Client: My target is a bacterial HEPN domain-containing protein: MNALVAEWLAKAEQDYHSARRDYRARKFPNYDGAGFHAQQCIEKYLKGFLVSCGQPSAWGHDLLAITEKCLPFFPELELEKPLLALLTKFGVRYRYPGESALKADAKNAIKAMEQLRKLIREKLKLSD

The starting binder is a nanobody (VHH): QVQLQESGGGLVQTGGSLRLSCKASGRTFNIEIMAWSRQAPGKQREFVASIDFSKDRTYYSGSVKGRFTVSRDNAKETVYLQMNDLKPEDSAVYYCAAKEGLRGSGVASYRVYWGRGTQVTVSS

A model of the two together, with the target as the first chain:
């Protein structure tokens, strides 16, 4: 494995675990944090995928924009655009004062993260 | 290495058709997917269509689905993009891409190749 790819995936896995901890916390769940980390997890997975193809990593937090660069080599993501759009909203909408995520919003972000993480890991052959 | 050569671009009226070709040459036997992308002036490059050779499946962006068809010849060295019912917003430089599967211990590695592009212009 390319060392830079491995680093992107390790950082993505940190966000994966942070999202789940924030969602599952018994006393003080952090639904804004769960959604944010879910978006960050997938952003880093997509950037790792681009690096695995010898492409420069994309800039920014818009998962649909990053996905557009992945699509020639990862066309299955076209079917996942609704989930990618959902997660992009969490990367911005709940970071600042004015709105807070409900438990249901965070649950949807976690489900989207789980589905996309599985798809990207399969594409990268990480489960073998 | 793999080299990609696009051809078949040109000027066409709205509602017309074109067929693009992308010929792959060199060490092509490990190519797993070939794809078309396009870039209009002042816009980001966008995905158009792809064909996955290992799964024998095709994929299309929403903006071209139903109008464009990607296919390959039996030799698997040439991929076509049949473009029907063309619109002015389809005007762009069209690029062919190929993904070569490389194997490393534990994680798949890939190599990607891009063509130089062919201009498609759709007049009103």
């Amino acid at each position: 494995m390319n060392a830079l790819v491995a680093e992107w995936l390790a950082k993505a896995e940190q966000d994966y675990h942070s999202a789940r901890r924030d969602y599952r916390a018994r006393k003080f769940p952090n639904y804004d944090g769960a959604g944010f980390h879910a978006q960050q997890c997938i952003e880093k997975y997509l950037k790792g995928f681009l690096v695995s193809c010898g492409q420069p990593s994309a800039w920014g937090h818009d998962l649909l924009a990053i996905t557009e660069k992945c699509l020639p080599f990862f066309p299955e993501l076209e079917l996942e655009k609704p989930l990618l759009a959902l997660l992009t909203k969490f990367g911005v909408r709940y970071r600042y004062p004015g709105e807070s995520a409900l438990k249901a919003d965070a649950k949807n972000a976690i489900k989207a993260m789980e589905q996309l993480r599985k798809l990207i890991r399969e594409k990268l052959k990480l489960s073998d | 290495q793999v080299q990609l050569q696009e051809s078949g671009g040109g000027l066409v009226q709205t509602g017309g058709s074109l067929r693009l070709s992308c010929k792959a040459s060199g060490r092509t036997f490990n190519i797993e997917i070939m794809a078309w992308s396009r870039q209009a002036p002042g816009k980001q490059r966008e995905f158009v269509a792809s064909i996955d050779f290992s799964k024998d499946r095709t994929y299309y962006s929403g903006s071209v689905k139903g109008r464009f068809t990607v296919s390959r010849d039996n030799a698997k060295e040439t991929v076509y993009l049949q473009m029907n019912d063309l619109k002015p917003e389809d005007s762009a430089v069209y690029y062919c891409a190929a993904k070569e599967g490389l194997r490393g211990s534990g994680v798949a590695s890939y190599r990607v190749y891009w063509g130089r592009g062919t201009q498609v212009t759709v007049s009103s």

Where does it sit?

Consultant: On a largely helical surface and its adjoining loops. Binder A35, F47, A97 and W114 gather around target P72 and F73, binder CDR2 meets target P75 and E76, and CDR3 extends to target C53 and the stretch from K123 to L126. Numbering is sequential along each chain, with no antibody scheme. All structures and binding effects here are computed predictions, not experimental findings.

Client: How does K55R+Y59R+A97P fare?

Consultant: It ranks far lower than the starting design. In CDR2, K55 forms a salt bridge with target E76 and Y59 rests on target P75 and E76, while A97 in CDR3 meets target F73. The variant has no reliable placement. Losing the aromatic ring or constraining the backbone with proline could be responsible, but the changes cannot be separated.

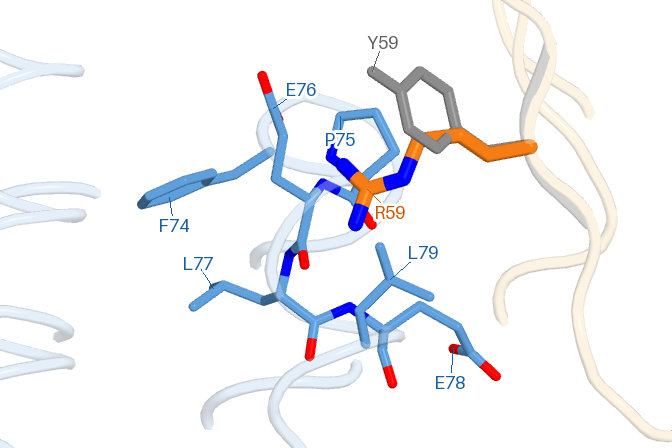
Y59R is overlaid on the earlier pose near target P75, E76 and L79, with the old side chain gray, the new one orange and target residues blue. Dashes in these pictures mark polar contacts in a single prediction; the text follows the consensus of the predictions, so the two can differ.

Client: What about I33W+S50Y+A108V, one change in each CDR?

Consultant: This is predicted to weaken binding greatly. Binder I33 and S50 only graze target P72 and P75, and binder A108 lies against target K125. The new contacts are uncertain. Two large rings may need more room than those light contacts suggest.

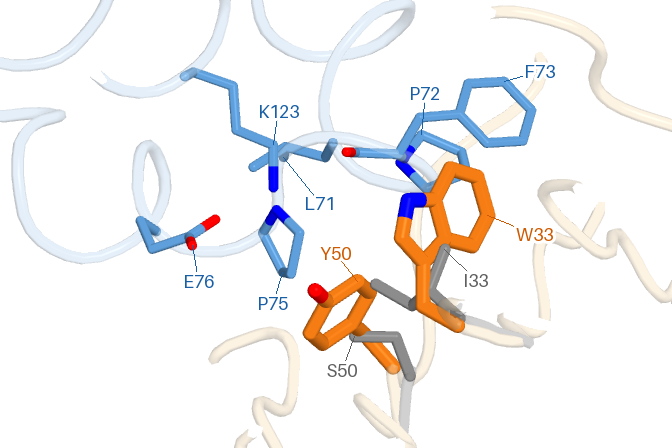
I33W+S50Y is overlaid on the earlier pose beside target P72, F73 and P75.

Client: And A97I alone, at the base of CDR3?

Consultant: It ranks lower. The alanine's methyl group touches target F73, whereas with isoleucine the binder's position becomes doubtful. Although an aromatic neighbour generally suits a hydrophobic residue, this spot may be too tight for a branched one.

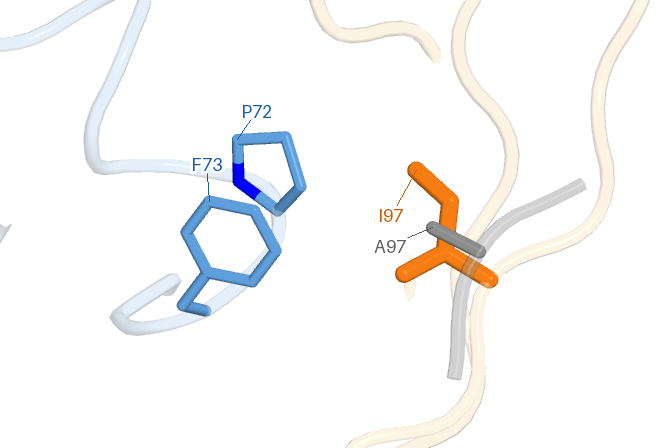
A97I is shown with target P72 and F73.

Client: What does I33Y+A35W+K55R do?

Consultant: It is expected to reduce affinity sharply. In CDR1, I33 skims target P72 and P75, and A35 sits against that same P72; binder K55 pairs with target E76. No dependable arrangement emerges afterwards. Arginine keeps the charge, so crowding by the rings is plausible, though unproven.

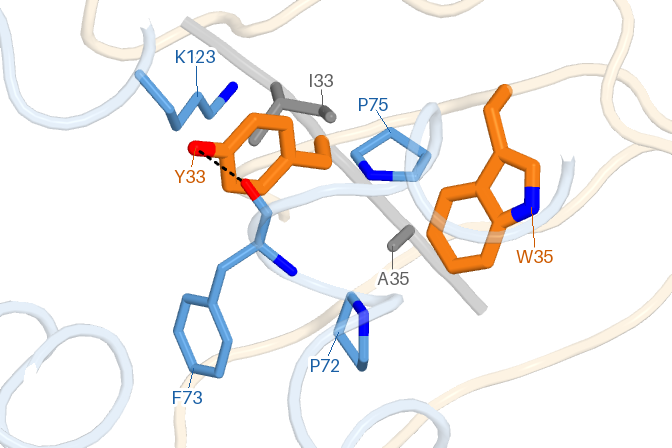
I33Y+A35W appears beside target P72, F73 and P75.

Client: How about the polar changes A35S+S50N+Y59E?

Consultant: They rank far worse, so the starting design remains the best design so far. The original residues face target P72, P75 and E76, and their replacements cannot be placed with confidence. Polar groups may suit the proline rings poorly, and glutamate could repel target E76.

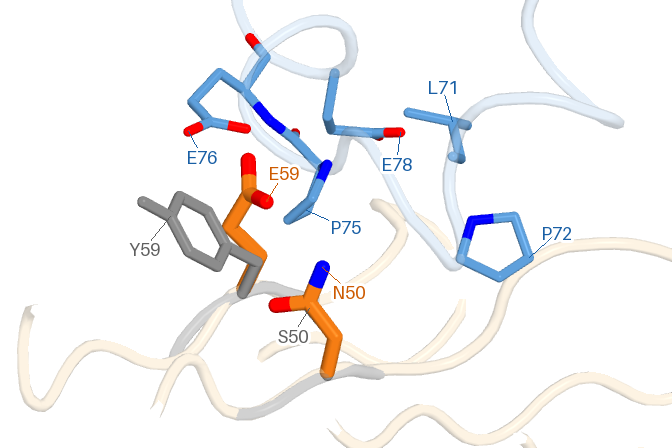
S50N+Y59E is overlaid on the earlier pose near target P72, P75, E76 and E78.

Client: What happens with V112I in CDR3?

Consultant: It is predicted to weaken binding. Valine nestles against target C53 and F73, but the isoleucine variant has no trustworthy pose. The difference is only a methylene group, which suggests little spare room.

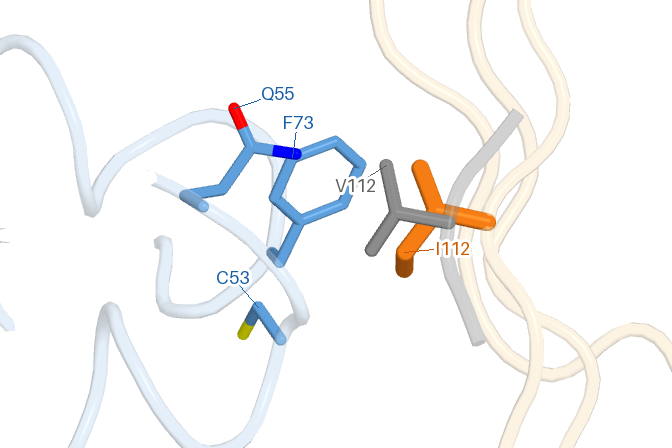
V112I is shown with target C53, Q55 and F73.

Client: And S109L, in the same loop?

Consultant: It ranks far higher and becomes the best design so far. Serine has no consistent partner, while leucine reaches target N2 and S52. Binder V107 also gains contact with target L124. The larger, nonpolar side chain probably fills unused space and helps seat the loop; even polar target residues offer carbon atoms to rest against.

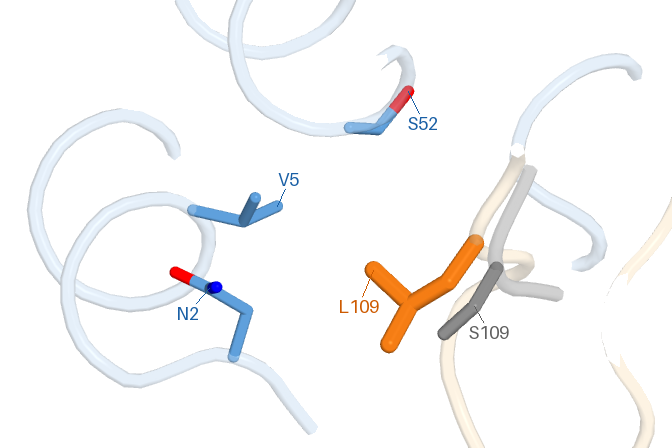
S109L appears with target N2, V5 and S52.

Client: With L109 kept, what does Y59V+A108S+Y110F do?

Consultant: It is predicted to be very damaging, and the binder adopts a different pose. Beforehand, binder A108 and Y110 form backbone hydrogen bonds with target L124 and S52 respectively, and Y110 also bonds to the backbone of target K123. Afterwards, binder S108 has no stable partner, V59 only brushes the target, and F110 lies elsewhere, among target L83, N108, K111 and A112. Losing the tyrosine hydroxyl may release an anchor, but the other changes could matter as much.

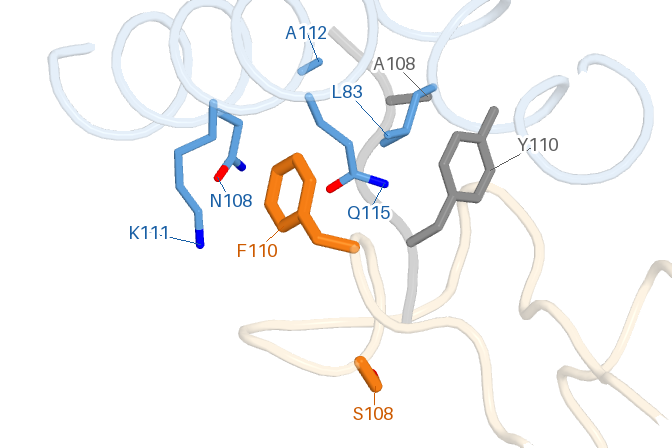
A108S+Y110F is shown near target L83, N108, K111, A112 and Q115, with the old binder overlaid on the new pose.

Client: What about V112A?

Consultant: It ranks about the same and is not carried forward. Valine here touches target C53, Q55 and F73. Alanine still meets Q55 and F73 and forms a backbone hydrogen bond with C53. Binder W114 gains a hydrogen bond to target Q55, and binder V107 reaches target L9, perhaps offsetting the smaller side chain.

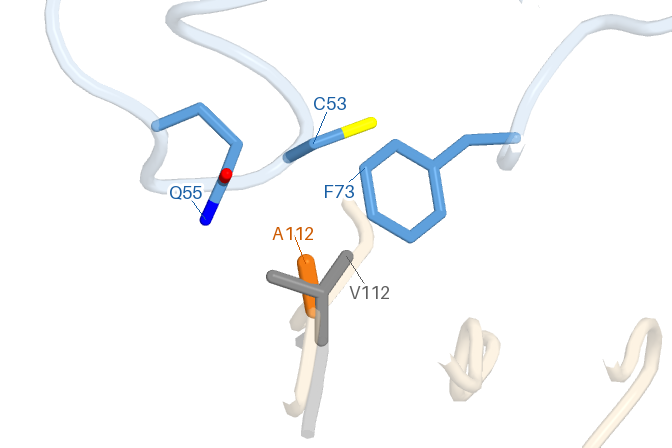
V112A is drawn beside target C53, Q55 and F73.

Client: How does G106S+V107I+L109V in CDR3 compare?

Consultant: It ranks much lower. Binder residue 106 loses its faint contact, 107 loses target L124, and the shortened 109 keeps target N2 but loses S52. The hydrogen bonds from binder A108 to target L124 and binder K99 to target F73 also disappear. The loop seems to sit less snugly, though this variant cannot tell us which change is responsible.

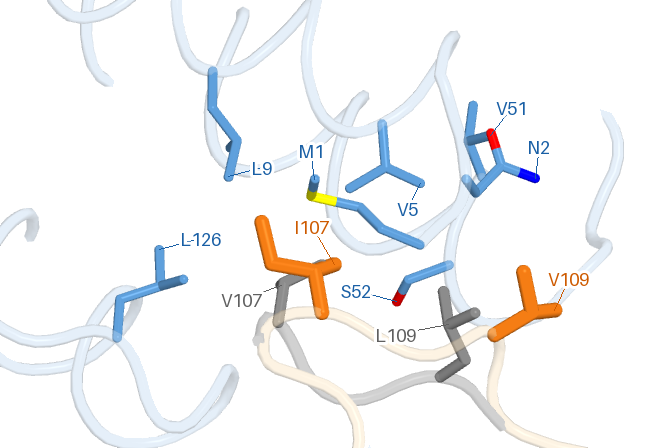
V107I+L109V appears with target M1, N2, V5, S52 and L126.

Client: And I33W+S50M+A108I?

Consultant: Affinity is expected to fall steeply. In the best design so far, binder I33 touches target F73 and P75, binder S50 meets P75 too, and binder A108 lies along target L124 and K125. The variant's pose is unresolved. Each change adds bulk where the surfaces already meet, so crowding is a reasonable guess.

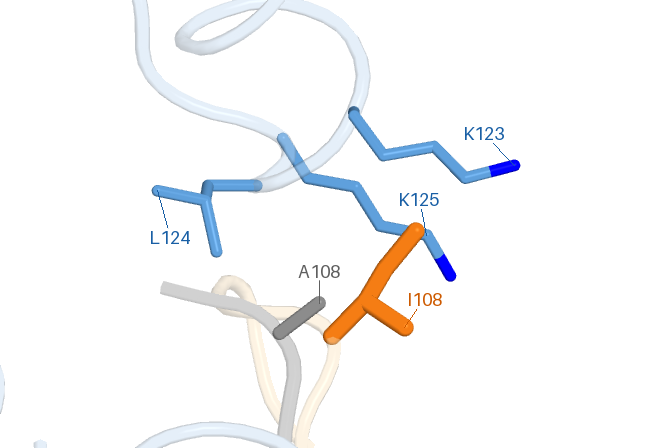
A108I is overlaid on the earlier pose beside target K123, L124 and K125.

Client: What does S50G do by itself?

Consultant: It ranks far worse. Serine rests against target P75, and with glycine no convincing pose remains. Removing the side chain may leave a gap or loosen the strand leading into CDR2.

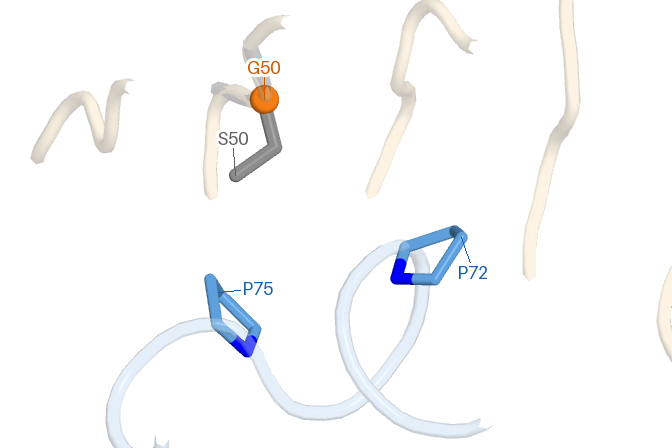
S50G is overlaid on the earlier pose near target P72 and P75.

Client: And G106S by itself?

Consultant: It is predicted to weaken binding severely. Glycine only skims target L124 and K125, and the serine variant cannot be positioned reliably, so contacts do not explain the drop. The loop may need a backbone shape that glycine adopts easily. This change could also be enough to account for the result of G106S+V107I+L109V.

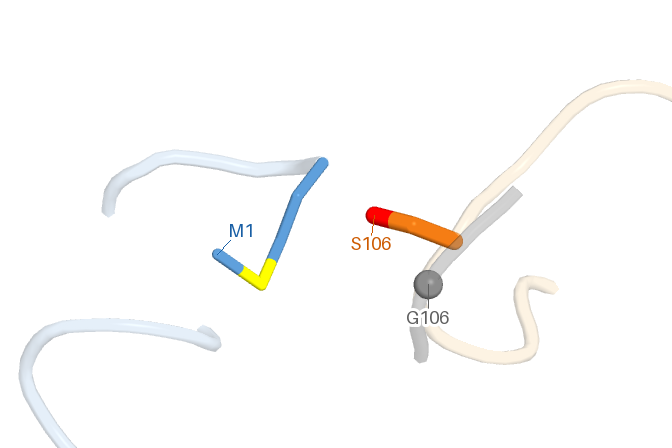
G106S is shown with target M1.

Client: How does Y59W+G101Y+S105A fare?

Consultant: It is expected to enhance affinity and becomes the best design so far. Tryptophan keeps the contacts with target P75 and E76 and extends to L79. In CDR3, previously unengaged positions join in: Y101 lies against target K125, and the backbone of A105 hydrogen-bonds to target N2. Binder E32 also forms a salt bridge with target K125. The rings plausibly suit the nonpolar parts of leucine and lysine, but the credit belongs to the set.

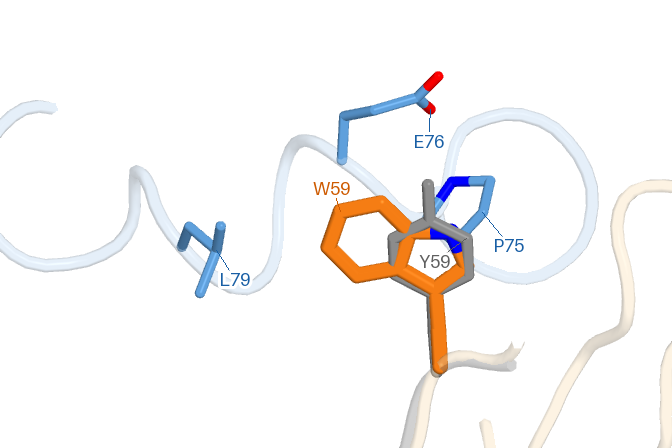
Y59W appears beside target P75, E76 and L79.

Client: From there, what about F29S+W59Y+K99S?

Consultant: It ranks higher and is now the best design so far. Binder S99 still touches target F73. It gives up lysine's hydrogen bond to that backbone but removes a positive charge near target K123, which may relieve repulsion. The restored Y59 retains target P75, E76 and L79, so reaching L79 does not require tryptophan. Position 29 in CDR1 has no lasting contact either way. Binder Y110 trades packing against target S52 for F49, and the binder's E32 salt bridge goes. No single change is isolated.

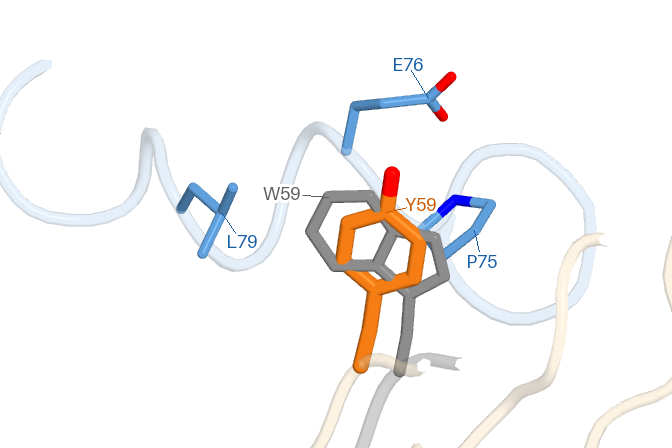
W59Y is drawn with target P75, E76 and L79.

Client: What does A35F+A98Y+A108Q do?

Consultant: It is predicted to be highly damaging. Binder A35 meets target P72, binder A98 lightly touches target F73, and binder A108 bonds backbone to backbone with target L124. With all three enlarged, the contacts cannot be assigned. The alanines may allow a close approach that bigger residues block.

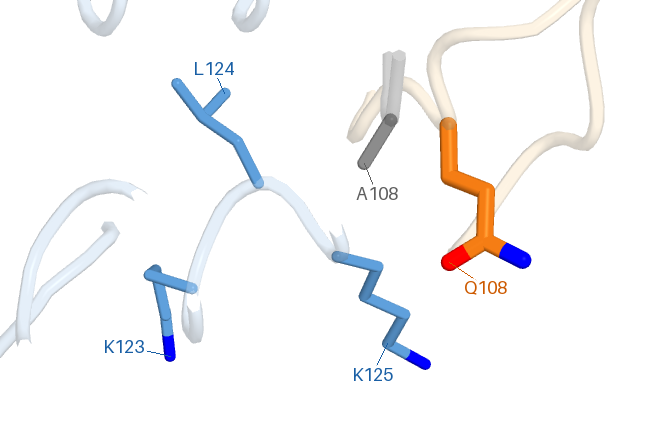
A108Q is shown beside target K123, L124 and K125.

Client: Which design is best overall?

Consultant: The one carrying F29S+K99S+G101Y+S105A+S109L, with tyrosine back at 59. It ranks far higher than the start, and its interface is predicted with confidence.

Its sequence is: QVQLQESGGGLVQTGGSLRLSCKASGRTSNIEIMAWSRQAPGKQREFVASIDFSKDRTYYSGSVKGRFTVSRDNAKETVYLQMNDLKPEDSAVYYCAASEYLRGAGVALYRVYWGRGTQVTVSS

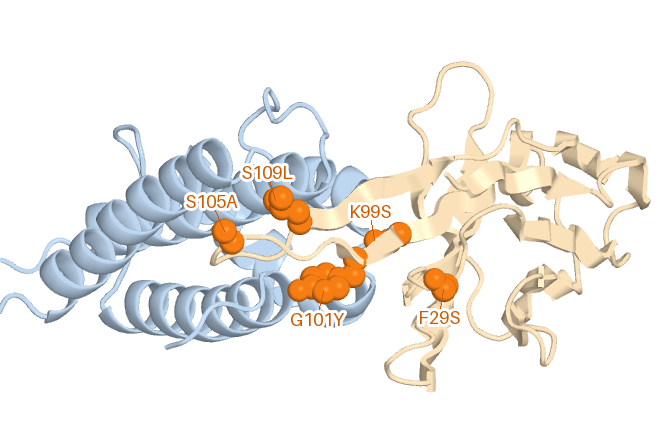
The whole final complex shows the target in pale blue and the binder in pale orange, with side chains that differ from the start as orange spheres.

Client: So what does this target want from a binder?

Consultant: The predictions favor a close, mostly nonpolar fit around target P72, F73 and P75. The binder supplies aromatic F47 and W114, aliphatic I33 and V112, and small A35, S50, A97 and S99. Alongside them, an aromatic residue at binder position 59 covers target P75, E76 and L79, and binder K55 complements the charge of target E76.

In CDR3, they favor leucine at 109 against target S52 and the N-terminus, the clearest gain from a single change. They also favor keeping binder G106, nonpolar V107, small A108 and tyrosine at 110, with the backbone hydrogen bonds to target L124 and S52. Binder S29, S99, Y101 and A105 are supported only as parts of combinations.

They argue against isoleucine at binder positions 97 and 112, glycine at 50 and serine at 106, while alanine at 112 is predicted to be tolerated. Extra bulk at binder positions 33, 35, 50 and 108 also looks risky, although that evidence comes entirely from combined changes.